The target was a CYTH domain-containing protein from Lacticaseibacillus.

Target sequence: MISQEQEVKVMLTQSQADAIAAAYPFSAPFTQTNTYYDTPDQALRQQGLGLRIRQFATHAEQTLKVPAAGDRVLTELTDPLSVATARALTAAGRLQADGLVARALTARGVDWAQLAPFAQATTTRRLCQQAEGLLTLDETCYANRTRDRELELEFTDAARAKPFFAQLIARFQLDPTPPRNKVARAAQNVK

Starting minibinder sequence: DRERELRKYFAQILFIIAIIAAVREDIRNSTNADDRERYEEEYEDLVRELRKLIRRLIRFLRQ

Here is the predicted structure of the unmutated complex.
Amino acid sequence: MISQEQEVKVMLTQSQADAIAAAYPFSAPFTQTNTYYDTPDQALRQQGLGLRIRQFATHAEQTLKVPAAGDRVLTELTDPLSVATARALTAAGRLQADGLVARALTARGVDWAQLAPFAQATTTRRLCQQAEGLLTLDETCYANRTRDRELELEFTDAARAKPFFAQLIARFQLDPTPPRNKVARAAQNVK
Amino acid sequence: DRERELRKYFAQILFIIAIIAAVREDIRNSTNADDRERYEEEYEDLVRELRKLIRRLIRFLRQ
């Protein structure tokens, strides 16, 4: 599967996350484990690419995130994986060689043989659909047991979404500074 | 700047076209119906995303 996504996000304190969770009808939380891959010389990071296997309770996927033209636009390419396949791949330090992700990496000149896992993070996620977009409330635990929290709004209409997100920032007194992406935070929290 | 953004649009178009070409090769080489059907769905998804990207480029050019 391939899609274009637009998003804005901010980091949260625990109390801000609790207040937001109480104010909106967020879903029950679900857990996902992310294993991030790159080459030893960080060829993906140098191109702004993000590559992961993501494992849920009953399914998994491998995903390539590619910066796109436009404001805060990303292209995502996703190959579905079974839980068993994802578990075997991550244990072996490998990726699924068949699918859109592999085709896309070949098109970018990435040496598939050099891809290896370098970081892992477990996220507890809650979702809330709004007219202005999809709110995502994440608490992530990294390999060194550091935790952080993030509010994200994924949208298709920036003229509606950005004023709404500005209202959330004002209402909950959020820090408007765009965070480093989760891949970068996972890399900084290995030890 | 505007020229840099335009180059990003063209780079993305070429990137998606390269993936489309790879998927068409997979369709041509497929030997079972399930694989072919999956590849054909991926091809259709890629064509839809390419159309969306071209529409965004046209809007960008009209600015």

All structures and binding outcomes described here were computed by a prediction model, not measured.

The first variant changed Gln12 to Glu in the binder's first helix, and by the model it was far less likely to bind. Gln12 had rested against target Ala68 and Ala69, hydrogen bonding to the Ala69 backbone and to Thr75. Glutamate keeps the shape but adds a charge and gives up the amide's donor group. No reliable complex emerged to show which mattered, and the starting design remained the template.

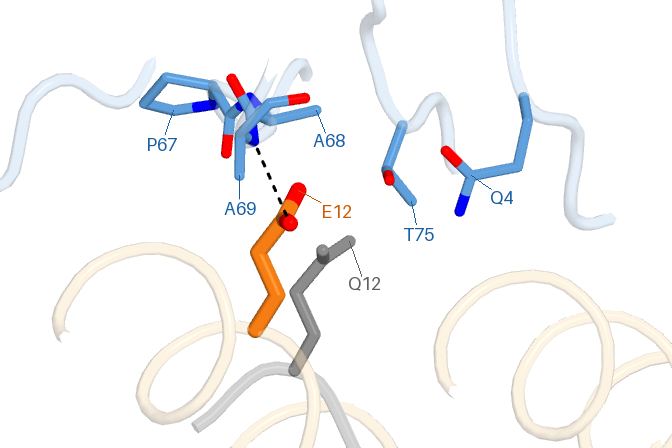
Binder Gln12 to Glu near target Ala68, Ala69 and Thr75, with the old side chain in gray, the new one in orange and target residues in blue. These views use one predicted model apiece and draw its polar contacts as dashes; the text counts only contacts that most of the models share.

Gln12 to Glu was then combined with Glu5 to Arg and, in the second helix, Asp45 to Met. The predicted effect was strongly negative. Binder Glu5 had touched target Ala69 and bonded to the Gly70 backbone, while binder Asp45 had only grazed target Met1 and Ile2. The model could not place this variant with confidence, so the added mutations had not rescued Glu12.

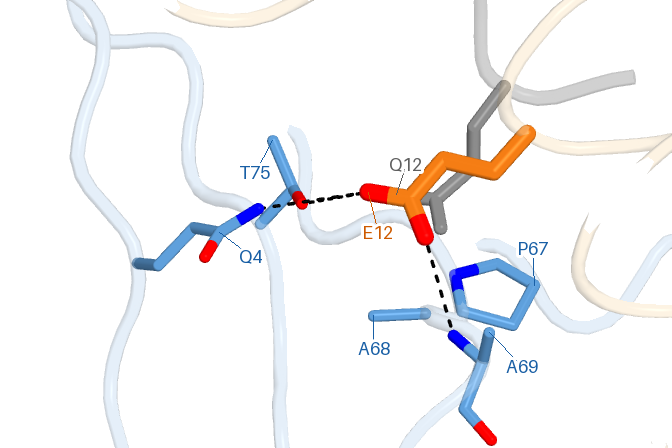
Binder Gln12 to Glu, with target Gln4, Pro67, Ala68, Ala69 and Thr75.

Glu42 to Asp, Leu46 to Met and Glu49 to Asp, all in the second helix, made the binder much less likely to bind, by the model. In the template, Glu42 lay against target Leu100 and formed a salt bridge with Arg103. Binder Leu46 and Glu49 both met target Ile2, and Glu49 also reached target Ser3 and the Gln4 backbone. The shorter aspartates may have fallen short of their partners, but there was no trustworthy structure to check.

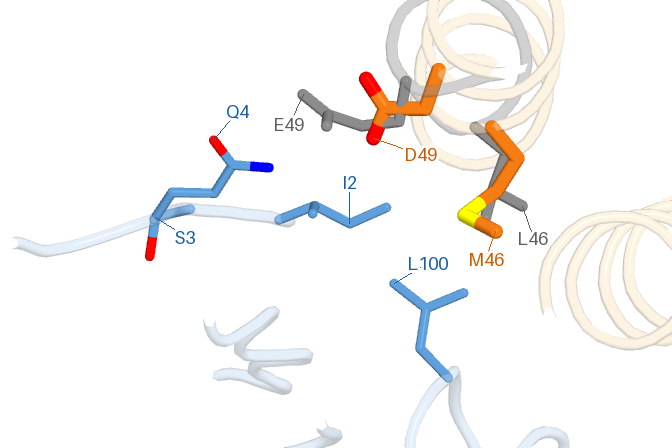
Binder Glu49 to Asp and Leu46 to Met, beside target Ile2, Ser3, Gln4 and Leu100.

Another variant carried Glu5 to Arg, Glu49 to Phe and Arg56 to Lys, and its predicted effect was positive. Binder Phe49 gave up the hydrogen bond to the target's Gln4 backbone but spread across Ile2, Ser3, Gln4 and Thr75. Farther along the second helix, Lys56 kept a bond to target Gln4 and lost the one to the Ala69 backbone. Binder Arg5 only brushed target Ala69, and binder Tyr39 gained contact with target Arg103. An aromatic ring covering the target's strands was a plausible source of the gain, though no mutation was isolated. All three entered the template.

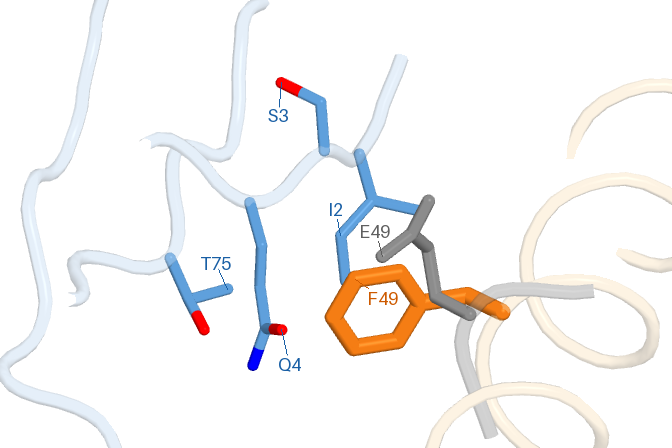
Binder Glu49 to Phe, with target Ile2, Ser3, Gln4 and Thr75.

On this new template, Gln12 to Glu made the binder more likely to bind, by the model, and was carried forward. Both residues lay against target Ala68 and Ala69 and bonded to the Ala69 backbone, so the contacts did not explain the gain. The reversal had to reflect the changed background. Here Gln12 had no bond to target Thr75 to lose, and with binder Glu5 and Glu49 both gone, a new negative charge may have been easier to accommodate.

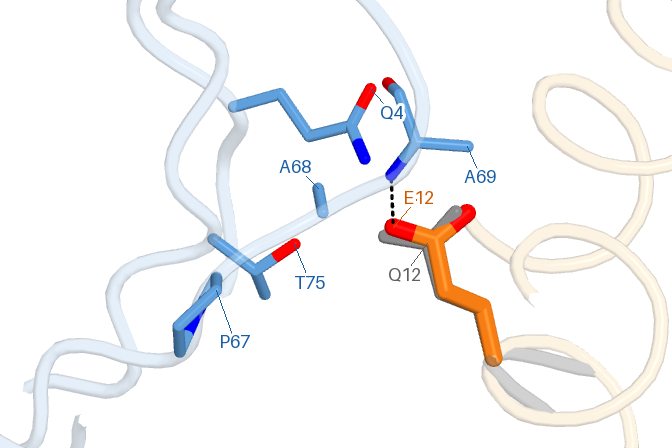
Binder Gln12 to Glu, alongside target Pro67, Ala68, Ala69 and Thr75.

Arg5 to Ser, Lys8 to Ala and Val23 to Trp, all in the first helix, left the prediction essentially unchanged. Ser5 lost the arginine's faint contacts, and Ala8 still touched target Ala69. Where Val23 had met only target Arg103, the tryptophan also reached Gly99 and Leu100, and binder Glu42 no longer sat close to target Asp79. The broader contact brought no net benefit in this combination, and the template was kept.

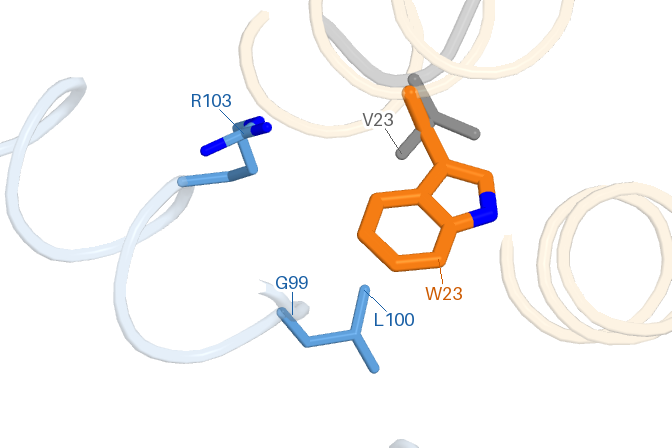
Binder Val23 to Trp, near target Gly99, Leu100 and Arg103.

For Ile19 to Phe, Leu46 to Trp and Phe49 to Leu, the predicted effect was large and negative. Ile19, in the first helix, had sat against the target helix at Arg103 and Ala104, while binder Leu46 had spanned target Ile2 and Leu100. Large rings may have crowded these sites just as the ring at position 49 was removed. The model found no convincing arrangement for the complex, so the cause stayed open.

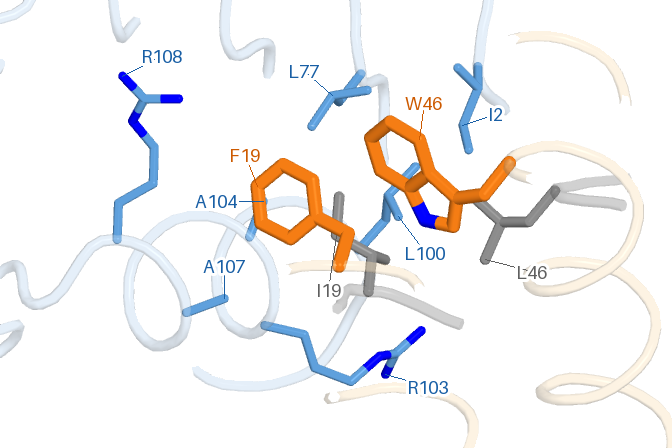
Binder Ile19 to Phe and Leu46 to Trp, among target Ile2, Leu77, Leu100, Arg103 and Ala104.

Lys56 to Leu, made alone, left the binder less likely to bind, by the model. The lysine had hydrogen bonded to target Gln4, which leucine cannot do with its side chain, and only a glancing contact remained. Binder Glu12 also shifted, gaining a bond to target Thr75 and losing its packing against Ala69. Position 56 appeared to prefer a long hydrogen bond donor.

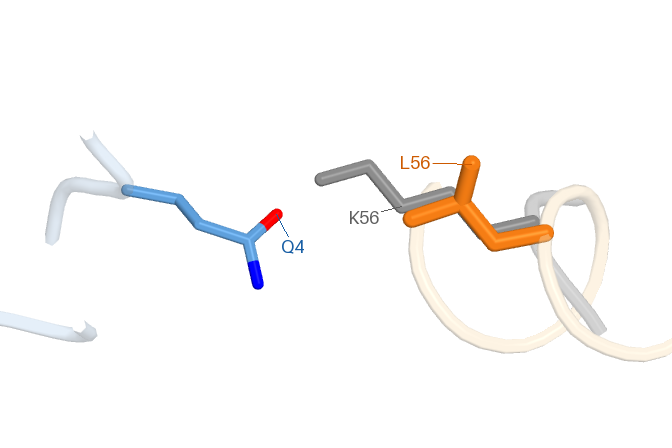
Binder Lys56 to Leu, next to target Gln4.

Phe15 to Leu, in the middle of the first helix, had a negative predicted effect. The ring had bridged a target strand, at Val66, and the target helix, at Ala104, Ala107 and Arg108. Leucine kept these contacts except Ala107. Nearby, binder Glu12 traded its hold on target Ala69 for a bond to Thr75. Binder Arg5 bonded to the target's Ala69 backbone and binder Ile16 met target Ile2, but these gains apparently did not offset a less well filled site.

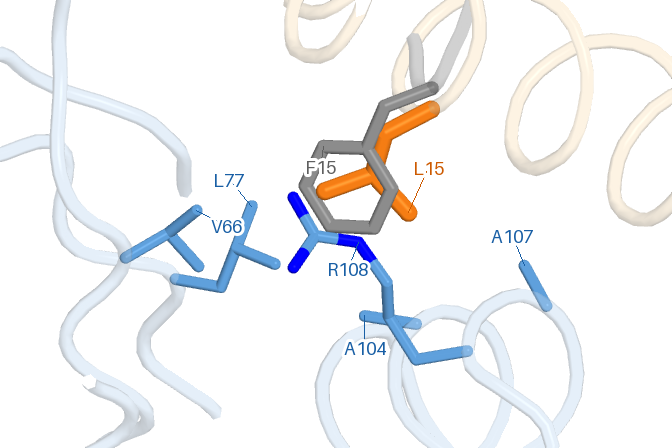
Binder Phe15 to Leu, with target Val66, Leu77, Ala104, Ala107 and Arg108.

With Phe15 to Trp, Ile16 to Thr and Phe49 to Leu, the model judged the binder far less likely to bind. Trp15 kept the phenylalanine's contacts and added target Leu77 and a bond to the Ala104 backbone. However, Thr16 lost a light touch on target Ile2, and Leu49 retained only target Gln4. Although binder Asp45 picked up Ile2, binder Arg38 and Tyr39 lost their bonds to target Asp98, as did binder Lys56 to target Gln4. Losses along the second helix probably outweighed anything the larger ring offered.

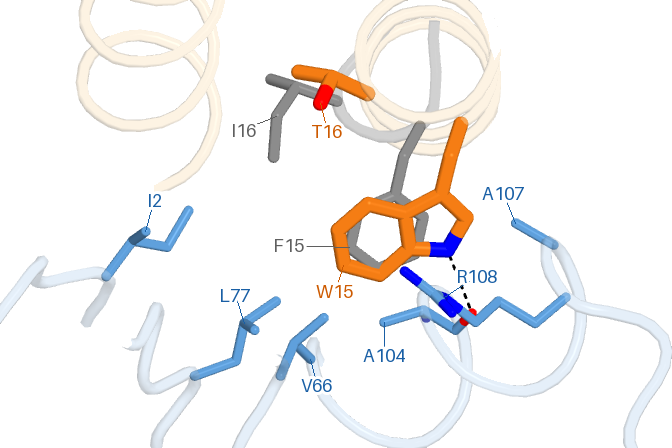
Binder Phe15 to Trp and Ile16 to Thr, near target Ile2, Val66, Leu77 and Ala104.

Glu12 to Lys reversed a charge in the first helix, and the predicted effect was strongly negative. The lysine still touched target Ala69 and made hydrogen bonds to the Pro67 backbone and Thr75, but it lost Ala68 and the Ala69 backbone bond. Binder Tyr9 gained target Gly70, while binder Phe49 slipped off target Ser3. The new bonds seemed a poor substitute for the original fit against the loop, and the positive charge may also have been unwelcome.

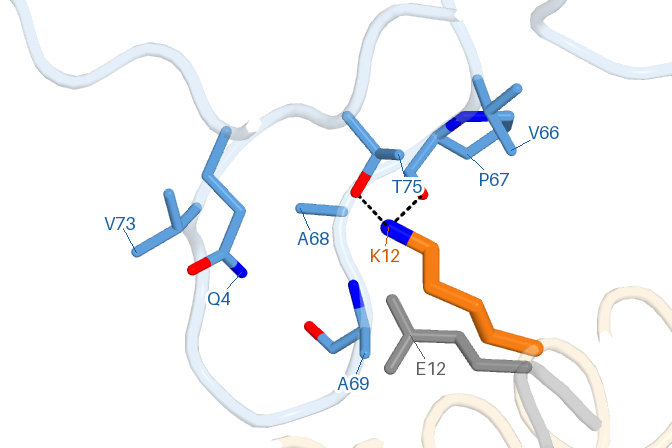
Binder Glu12 to Lys, beside target Pro67, Ala68, Ala69 and Thr75.

Glu12 to Ile gave a variant that was, by the model, much less likely to bind. This branched, nonpolar side chain lost target Ala68 and Ala69 and merely skimmed Val66, Pro67 and Thr75. The bond from binder Tyr39 to target Asp98 also disappeared. Together with the lysine result, this suggested that position 12 needed a polar group of suitable reach and charge.

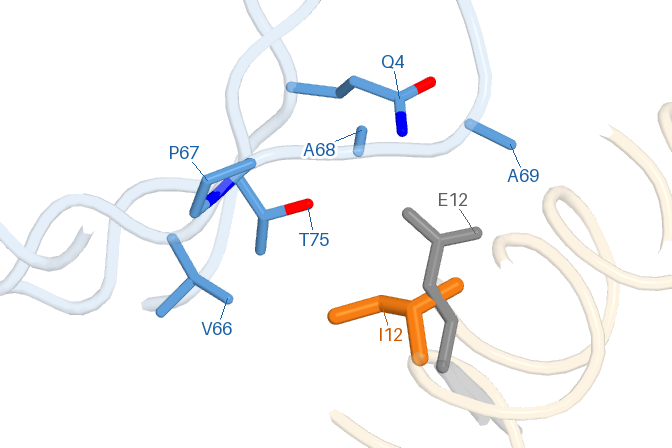
Binder Glu12 to Ile, with target Val66, Pro67, Ala68, Ala69 and Thr75.

Tyr9 to Trp, Ile19 to Leu and Phe49 to Leu together had a large negative predicted effect. Trp9 and Leu19 kept the same target partners as before, whereas Leu49 again held only target Gln4. Binder Lys8 and Glu12 no longer packed against target Ala69, and the salt bridge from binder Arg38 to target Asp98 broke. Every variant containing Phe49 to Leu had fared badly, which made it the leading suspect, although it was never tested alone.

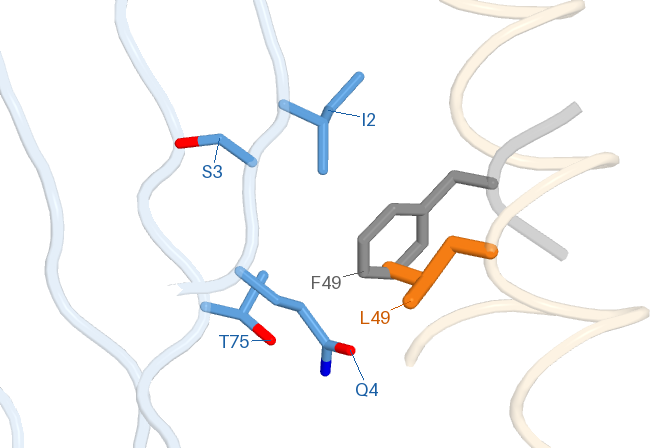
Binder Phe49 to Leu, alongside target Ile2, Ser3, Gln4 and Thr75.

When Tyr9 to Trp was joined by Glu12 to Arg and Leu53 to Phe, the binder became far less likely to bind, by the model. Tyr9 and Glu12 had both engaged the target loop at Ala69, and Leu53, in the second helix, had been in marginal contact with target Gln4. No dependable complex was predicted. The result agreed with a positive charge being poorly suited to position 12, but either new ring could have contributed.

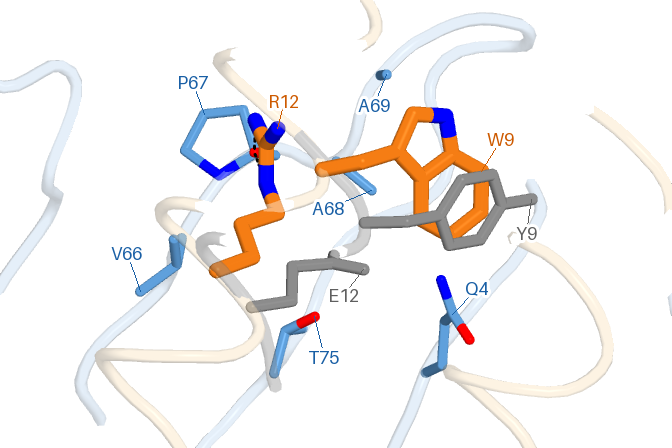
Binder Glu12 to Arg and Tyr9 to Trp, near target Pro67, Ala68, Ala69 and Thr75.

Val23 to Thr, toward the end of the first helix, had a positive predicted effect and produced the new template. Threonine has nearly the shape of valine, and it preserved the packing against target Arg103 while adding a hydrogen bond to it. That bond probably accounted for the gain, which came even though binder Asp26 now lay near the like charge of target Asp98.

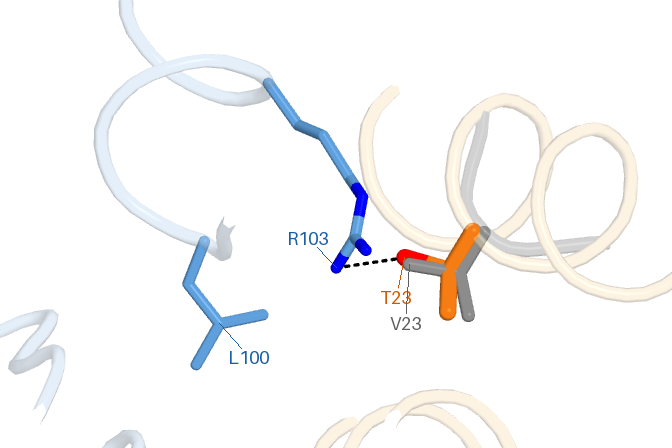
Binder Val23 to Thr, with target Leu100 and Arg103.

A variant with Lys8 to Leu, Ala18 to Trp and Arg38 to His was less likely to bind, by the model. In the first helix, Leu8 stayed on target Ala69, and Trp18 turned a slight contact with target Ala107 into packing against Thr106 and Ala107. In the second, His38 made no lasting contact, forfeiting the salt bridge to target Asp98, and binder Tyr39 stopped packing against that aspartate. The weaker hold on Asp98 may have cost more than was gained from the new ring and the relief of nearby like-charge pairs.

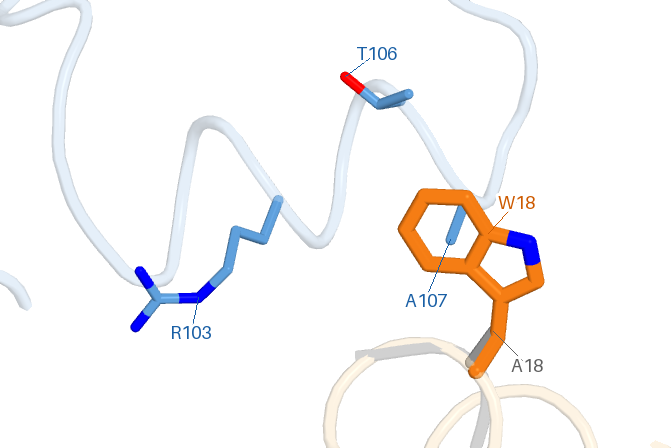
Binder Ala18 to Trp, beside target Arg103, Thr106 and Ala107.

For Ala22 to Ile and Glu25 to Lys in the first helix, with Asp35 to Lys in the second, the predicted effect was about neutral. Ile22 reached beyond target Arg103 to Thr106 and Ala107, while Lys25, like the glutamate before it, found no stable partner. Lys35 only grazed target Asp98, which was now free of close like charges from binder positions 26 and 35. The bond from binder Thr23 to target Arg103 was lost, perhaps cancelling these gains, and the template stayed as it was.

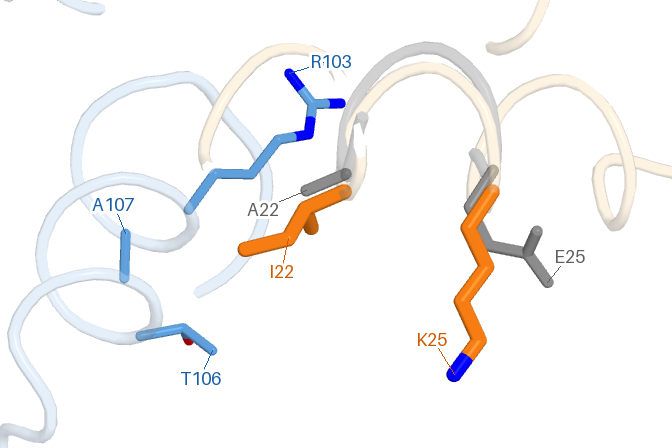
Binder Ala22 to Ile and Glu25 to Lys, with target Arg103, Thr106 and Ala107.

The best design overall therefore carried Glu5 to Arg, Gln12 to Glu, Val23 to Thr, Glu49 to Phe and Arg56 to Lys. By the model it was far more likely to bind than the starting design, and its interface was predicted with confidence.

Final sequence: DRERRLRKYFAEILFIIAIIAATREDIRNSTNADDRERYEEEYEDLVRFLRKLIRKLIRFLRQ

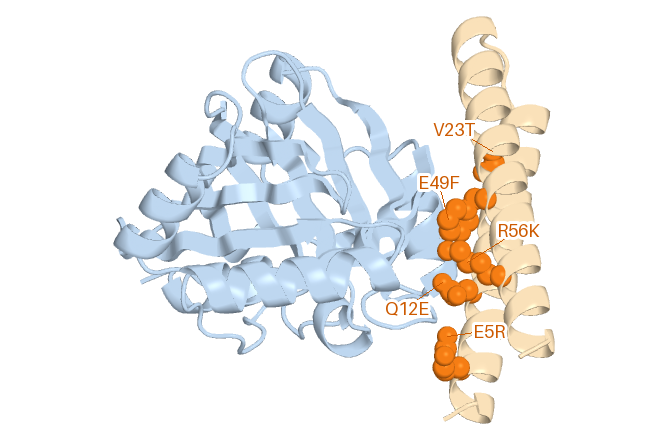
The whole final complex, with the target in pale blue, the binder in pale orange and the side chains that differ from the start as orange spheres.

Taken together, the predictions favored a binder with two phenylalanine anchors: Phe15 between target Val66 and the helix bearing Ala104, Ala107 and Arg108, and Phe49 across target Ile2, Ser3, Gln4 and Thr75. Medium-sized hydrophobic residues, binder Ile19 and Leu46, covered target Ala104, Ile2 and Leu100. Of these four positions, only 15 was tested by itself.

Around that core, they favored well-placed polar groups: Thr23 bonding to target Arg103, a donor such as Lys56 for target Gln4, and Glu12 against the target's Ala69 loop, though only once Arg5, Phe49 and Lys56 were present. The best design also kept binder Asp26 and Glu42 paired with target Arg103, and binder Arg38 and Tyr39 on target Asp98.

The predictions disfavored lysine or isoleucine at binder position 12 and leucine at 15 or 56. On the weaker evidence of combined mutations, they also argued against leucine or aspartate at 49, large rings at 19 and 46, a shorter acid at 42 and removal of Arg38. Extra bulk at 18, 22 or 23 widened the contact surface without improving the predicted binding of the variants that carried it.